Side-chain changes in an antibody Fv modelled against a FeoA domain

The target is a FeoA domain-containing protein from Actinomycetaceae: MTATEMPLARARAGSLVELTNLHMPTTLRMQELGLRAGAHAAVAARGAFGGVVLNVAGSRLAVDRHSAQLITVRTLGDAA

The starting antibody Fv is: VH: EVQLVESGPSLVKPSQTLSLTCSVTGDSKTYVSLNWIRKFPGNKLEFMGYIDDDGDIVYKPSLKSRISITRDTSKNQYFLQLNSVTAEDTATYYCARYKLDEDTDIVTDAYWGQGTSVTVSS VL: DIQMTQTTSSLSASLGDGITISCRASQDVLNLLNWYQQKPDGTVKLLIYYASNLASGVPSRFSGSGSGTDYSLTISNLEQEDIATYFCQQYAGEPLTFGGGTKLEIK

Numbering is sequential along each chain, and binder residues are marked heavy or light. All structures and binding effects here are computed, not measured.

The site centers on target F49, in a loop between two strands. Heavy S33, Y50, Y98, L100 and V107 and light Y91 and L96 surround its ring. Heavy D52 and D53 form salt bridges with target R65 on a nearby helix, light E94 pairs with target R46, and light L30 rests on target strand residues V53, R60 and A62. Each mutant is made from and compared with the baseline, the best design so far.

Heavy Y50->V/light L96->N is predicted to weaken binding. Both original residues contact target F49 and A48, the tyrosine through a hydrogen bond to the A48 backbone. The mutant cannot be placed reliably, but a shorter and a more polar side chain probably cover this loop less well.

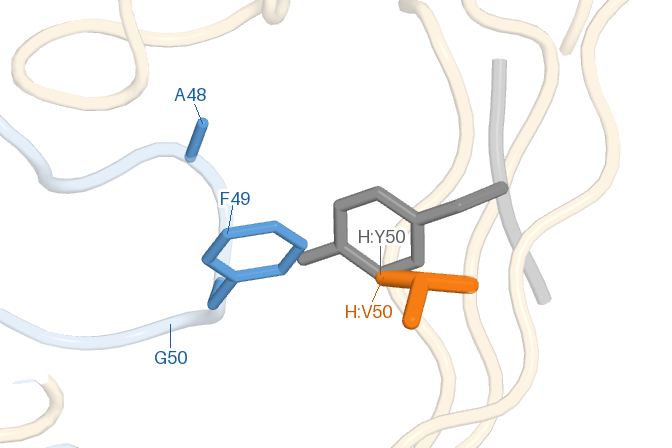
Heavy Y50->V beside target A48, F49 and G50, with the old side chain gray, the new one orange and the target blue. Each close-up shows one of several predicted models, with close polar atoms joined by dashes; the text goes by what most predictions agree on, which may be fewer bonds.

Heavy D53->Y/L100->E comes out behind in the prediction. It removes a salt bridge to target R65 and replaces a leucine against target F49 with an acid. Its binding geometry is uncertain, and either the lost charge pair or the cost of burying a carboxylate could be responsible.

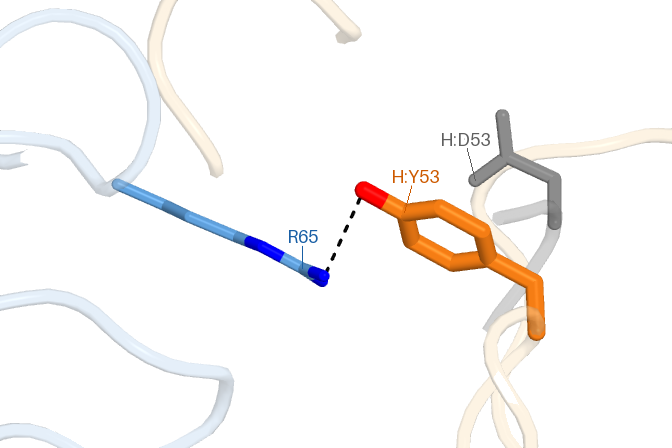
Heavy D53->Y beside target R65.

Heavy Y98->V/light L96->R is predicted to be harmful. Two side chains lining target F49 give way to a smaller one and a charged one. No dependable complex emerges, plausibly because the ring loses its nonpolar surroundings.

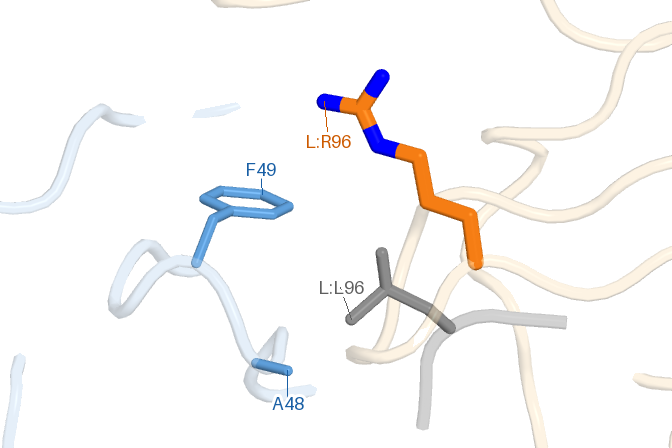
Light L96->R beside target A48 and F49.

Heavy D52->V/D105->S comes out about level in the prediction and is not kept. The valine trades a salt bridge to target R65 for packing against F49. The serine keeps a hydrogen bond to the target R65 backbone while removing a negative charge near target D64. Heavy D56 now pairs with target R65, which may offset the lost bridge.

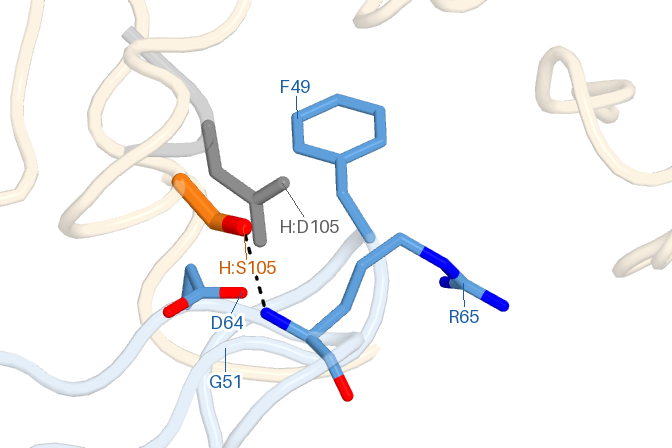
Heavy D105->S with target F49, G51, D64 and R65.

Light D28->E/Y91->F is predicted to be harmless but no improvement, so the baseline stays. The longer glutamate reaches target R60, and the phenylalanine keeps contact with target F49 while adding packing and a backbone hydrogen bond at A48. Heavy Y98 loses target F49, however, perhaps cancelling these gains.

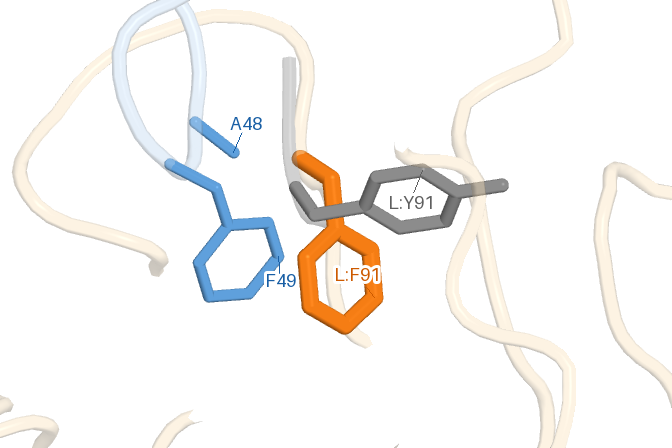
Light Y91->F with target A48 and F49.

Heavy D52->G/light G93->R leaves predicted binding about unchanged and is set aside. The glycine gives up the salt bridge to target R65, and the arginine, like its predecessor, only grazes the target. New contacts from heavy D103 and T104 to target T27, D64 and A62 may compensate.

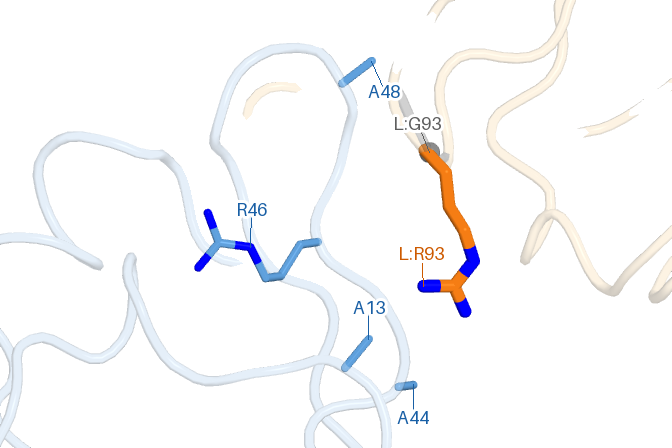
Light G93->R near target A13, A44, R46 and A48, with the old binder laid onto the new pose.

Heavy Y31->E/E102->R is predicted to strengthen binding and becomes the baseline. Both old side chains make only marginal contact. The new glutamate in CDR-H1 forms a salt bridge with target R65 and a hydrogen bond to H66, while the arginine in CDR-H3 lies against that histidine and also hydrogen bonds to it. Fuller engagement of the helix is the likely reason, though neither change can be credited alone.

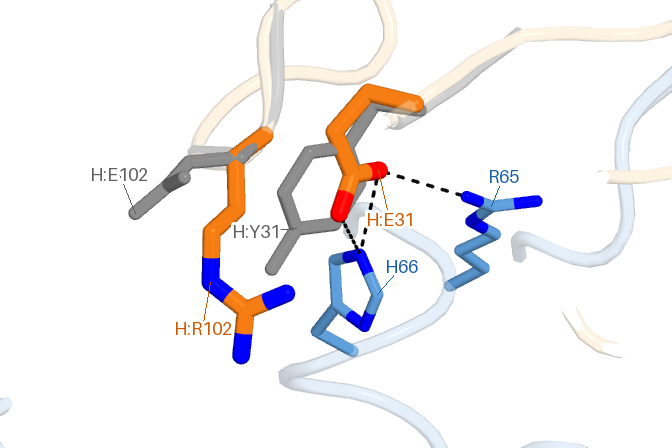
Heavy E102->R and Y31->E with target R65 and H66.

Heavy R102->V/V107->Y comes out far behind in the prediction, without a settled binding mode. Valine cannot reproduce the arginine's hydrogen bond to target H66, and tyrosine may be too large for the space beside target F49.

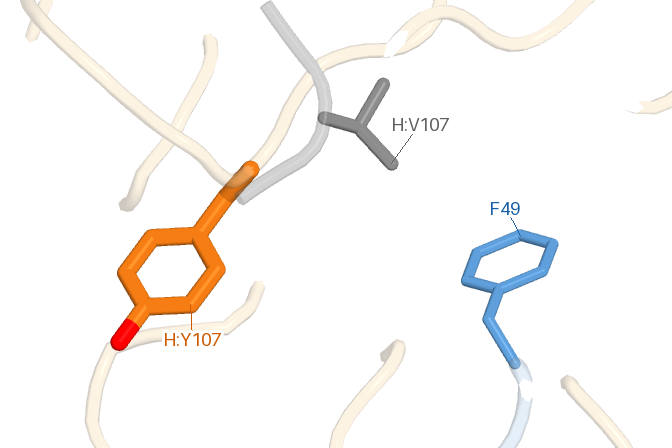
Heavy V107->Y near target F49, laid onto the baseline pose.

Weaker binding is predicted for heavy R102->N/light A92->Q. The new contacts are uncertain. Asparagine may fall short of target H66, and glutamine may crowd a spot where alanine only brushes target R46, G47, A48 and V53.

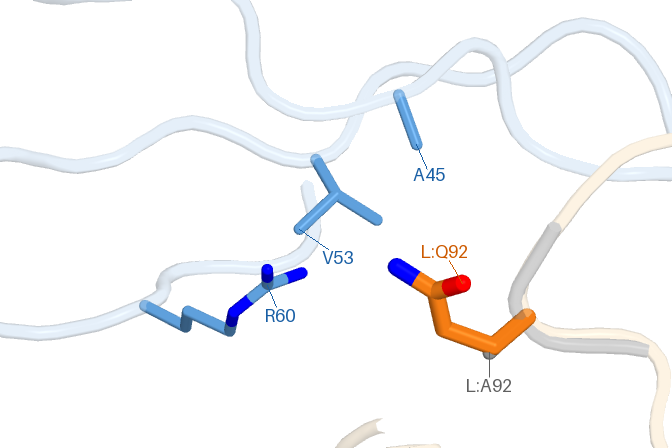
Light A92->Q near target A45, V53 and R60, laid onto the baseline pose.

Heavy R102->V/light L32->V is predicted to be very harmful. It removes the arginine at target H66 and shortens a leucine that just reaches target A62. With no trustworthy model of the complex, the two effects cannot be separated.

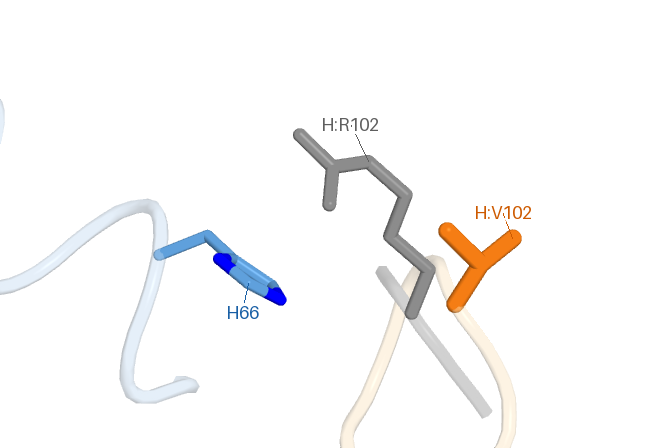
Heavy R102->V near target H66, laid onto the baseline pose.

Heavy Y50->L/light L96->F is predicted to weaken binding greatly, and its placement is unresolved. Both positions line target F49 and both remain hydrophobic, which suggests that the pocket depends on shape as well as nonpolar character.

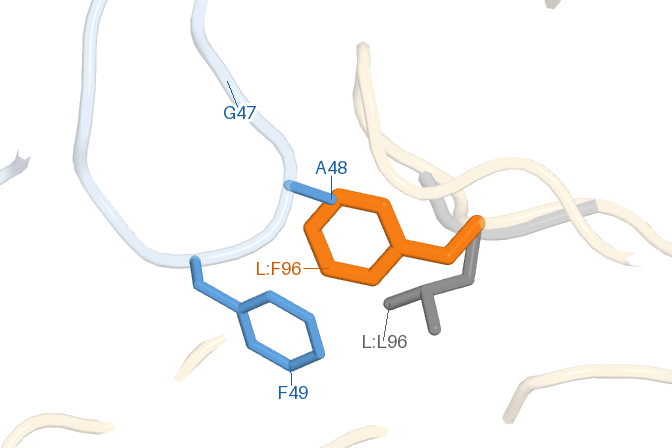
Light L96->F near target G47, A48 and F49, laid onto the baseline pose.

The prediction puts heavy E31->V/L100->A far behind. Valine cannot make the glutamate's polar contacts with target R65 and H66, and alanine probably leaves a gap beside target F49, although no reliable structure confirms this.

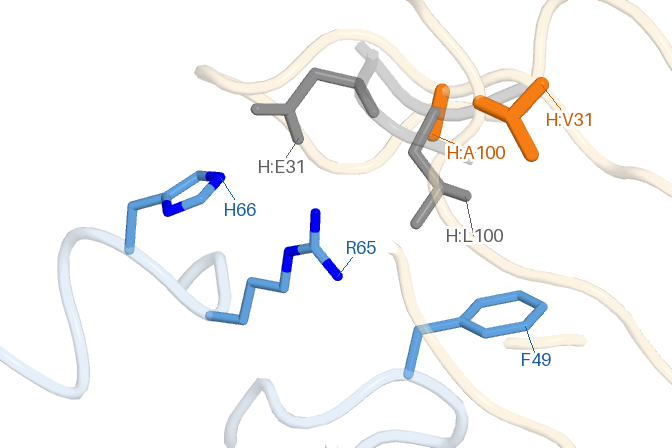
Heavy E31->V and L100->A near target F49, R65 and H66, laid onto the baseline pose.

Heavy D105->N/light A92->F is predicted to be strongly harmful. Asparagine removes the like charge near target D64, which might be expected to help, but phenylalanine adds a large ring near target A48 and V53. Crowding is a possible explanation, though the bound arrangement is unclear.

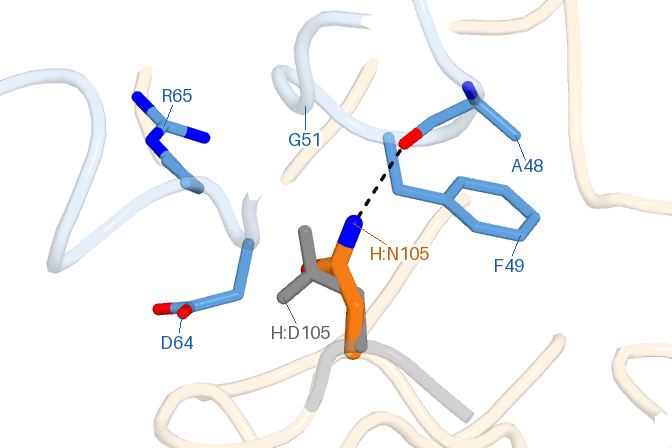
Heavy D105->N with target A48, F49, G51, D64 and R65.

Light Y91->K/A92->H falls far behind in the prediction and finds no convincing fit. A charged chain replaces an aromatic neighbor of target F49, and a ring replaces the adjacent alanine. Either could disturb how CDR-L3 meets the target loop.

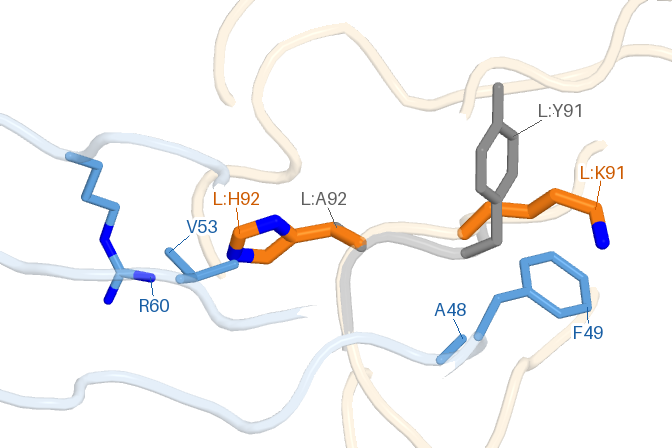
Light A92->H and Y91->K near target A48, F49, V53 and R60, laid onto the baseline pose.

Heavy V58->N/light L30->V comes out ahead in the prediction and is carried forward. Heavy position 58 has no lasting target contact before or after. The smaller light V30 keeps target V53 and R60 but loses A62, and light D28 gains a backbone hydrogen bond to target R60. CDR-L1 may therefore sit better against the strands.

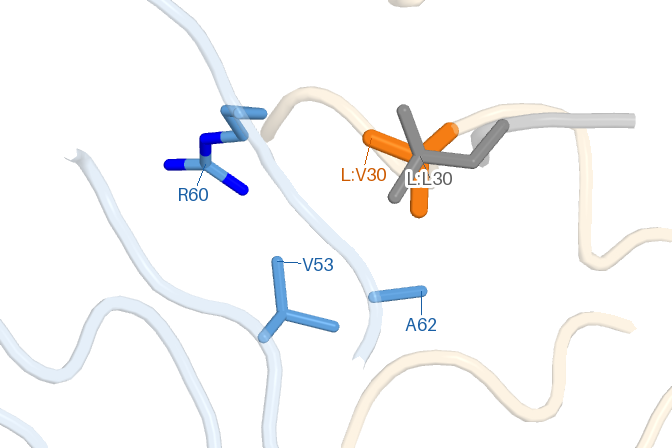
Light L30->V with target V53, R60 and A62.

Heavy E31->Y/light A92->V is predicted to be helpful and becomes the baseline. The restored tyrosine rests against target H66, while heavy D54 takes over the salt bridge to target R65 and the hydrogen bond to H66. Light V92 gains a backbone hydrogen bond with target A48. These gains apparently outweigh the loss of contacts from heavy R102 to target H66 and from light D28 to target R60.

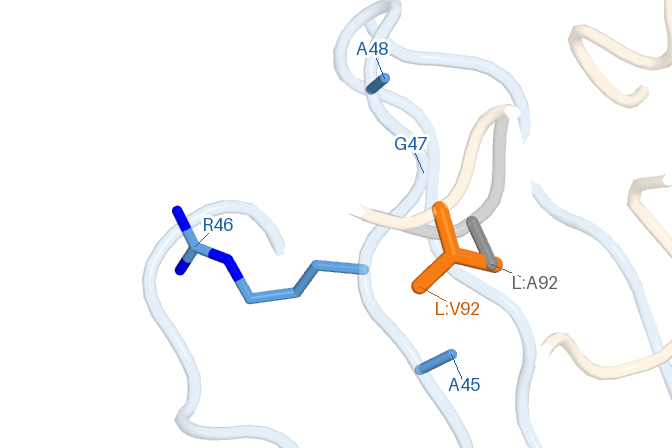
Light A92->V with target A45, R46, G47 and A48, with the old binder laid onto the new pose.

Much weaker binding is predicted for heavy R102->Y/light Y91->P. Heavy position 102 only skims target D64 with either side chain. Light P91 retains a backbone hydrogen bond with target A48 but no longer covers F49. Light V92 also loses its bond to target A48, heavy D105 its bond to target G51, and heavy D53 its bridge to target R65. The contacts point toward the proline, although it is not tested alone.

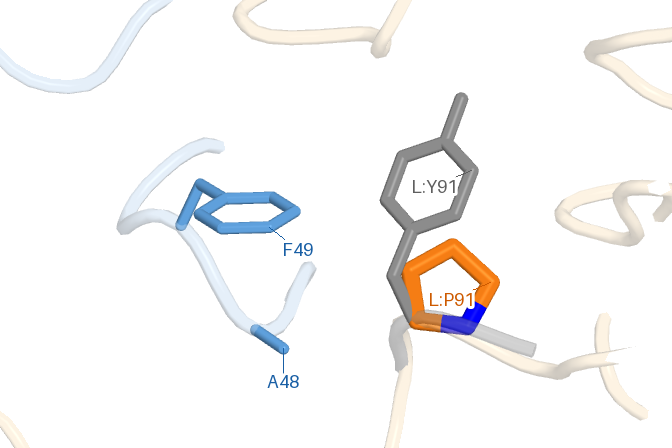
Light Y91->P with target A48 and F49.

Heavy D109->E/light P95->S is predicted to strengthen binding and is kept. Neither position holds a target contact before or after. Light G93 gains a backbone hydrogen bond with target R46, while light V92 loses its bond to target A48 and heavy D53 its bridge to target R65. Removing the proline may let CDR-L3 relax, but the contacts do not clearly explain the gain.

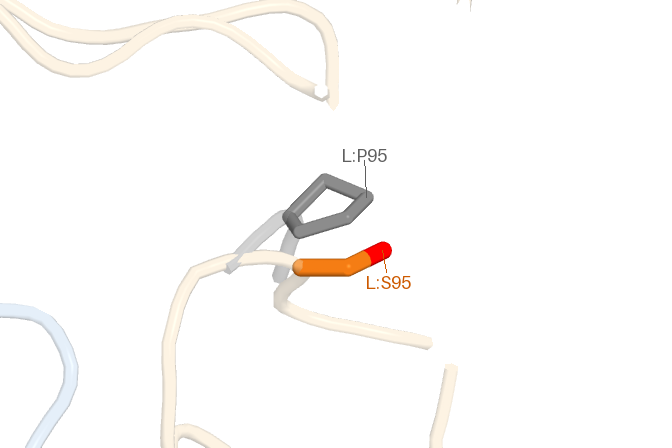
Light P95->S, with no target residue close enough to be drawn.

This mutant is the best design overall: VH: EVQLVESGPSLVKPSQTLSLTCSVTGDSKTYVSLNWIRKFPGNKLEFMGYIDDDGDINYKPSLKSRISITRDTSKNQYFLQLNSVTAEDTATYYCARYKLDRDTDIVTEAYWGQGTSVTVSS VL: DIQMTQTTSSLSASLGDGITISCRASQDVVNLLNWYQQKPDGTVKLLIYYASNLASGVPSRFSGSGSGTDYSLTISNLEQEDIATYFCQQYVGESLTFGGGTKLEIK

It carries heavy V58->N/E102->R/D109->E and light L30->V/A92->V/P95->S. It comes out far ahead of the start in the prediction, with a confidently modelled interface.

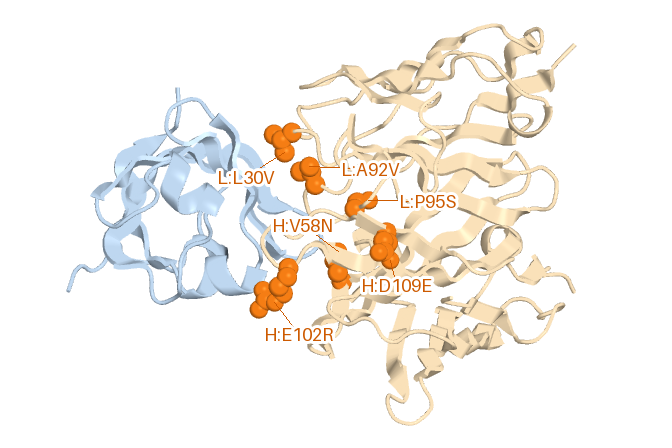
The final complex, with the target pale blue, the binder pale orange and side chains that differ from the start as orange spheres.

The predictions favor a closely fitted pocket around target F49, with aromatic rings at heavy 50 and 98 and light 91, aliphatic side chains at heavy 100 and 107 and light 96, and a small serine at heavy 33. At target R65 and H66 they favor acidic partners, here heavy D52 and D54 supported by heavy Y31, although the position supplying the acid can vary. Light V30 and L32 and heavy T104 and I106 cover the strands with modest, largely nonpolar side chains, while light Y91 and G93 and heavy D103 and D105 hydrogen bond to the target backbone. Because all changes come in pairs, single-position lessons remain inferences. With that limit, the predictions favor keeping light 92 as compact as alanine or valine, and avoiding charge, proline or marked size changes among the aromatic and aliphatic residues that enclose target F49.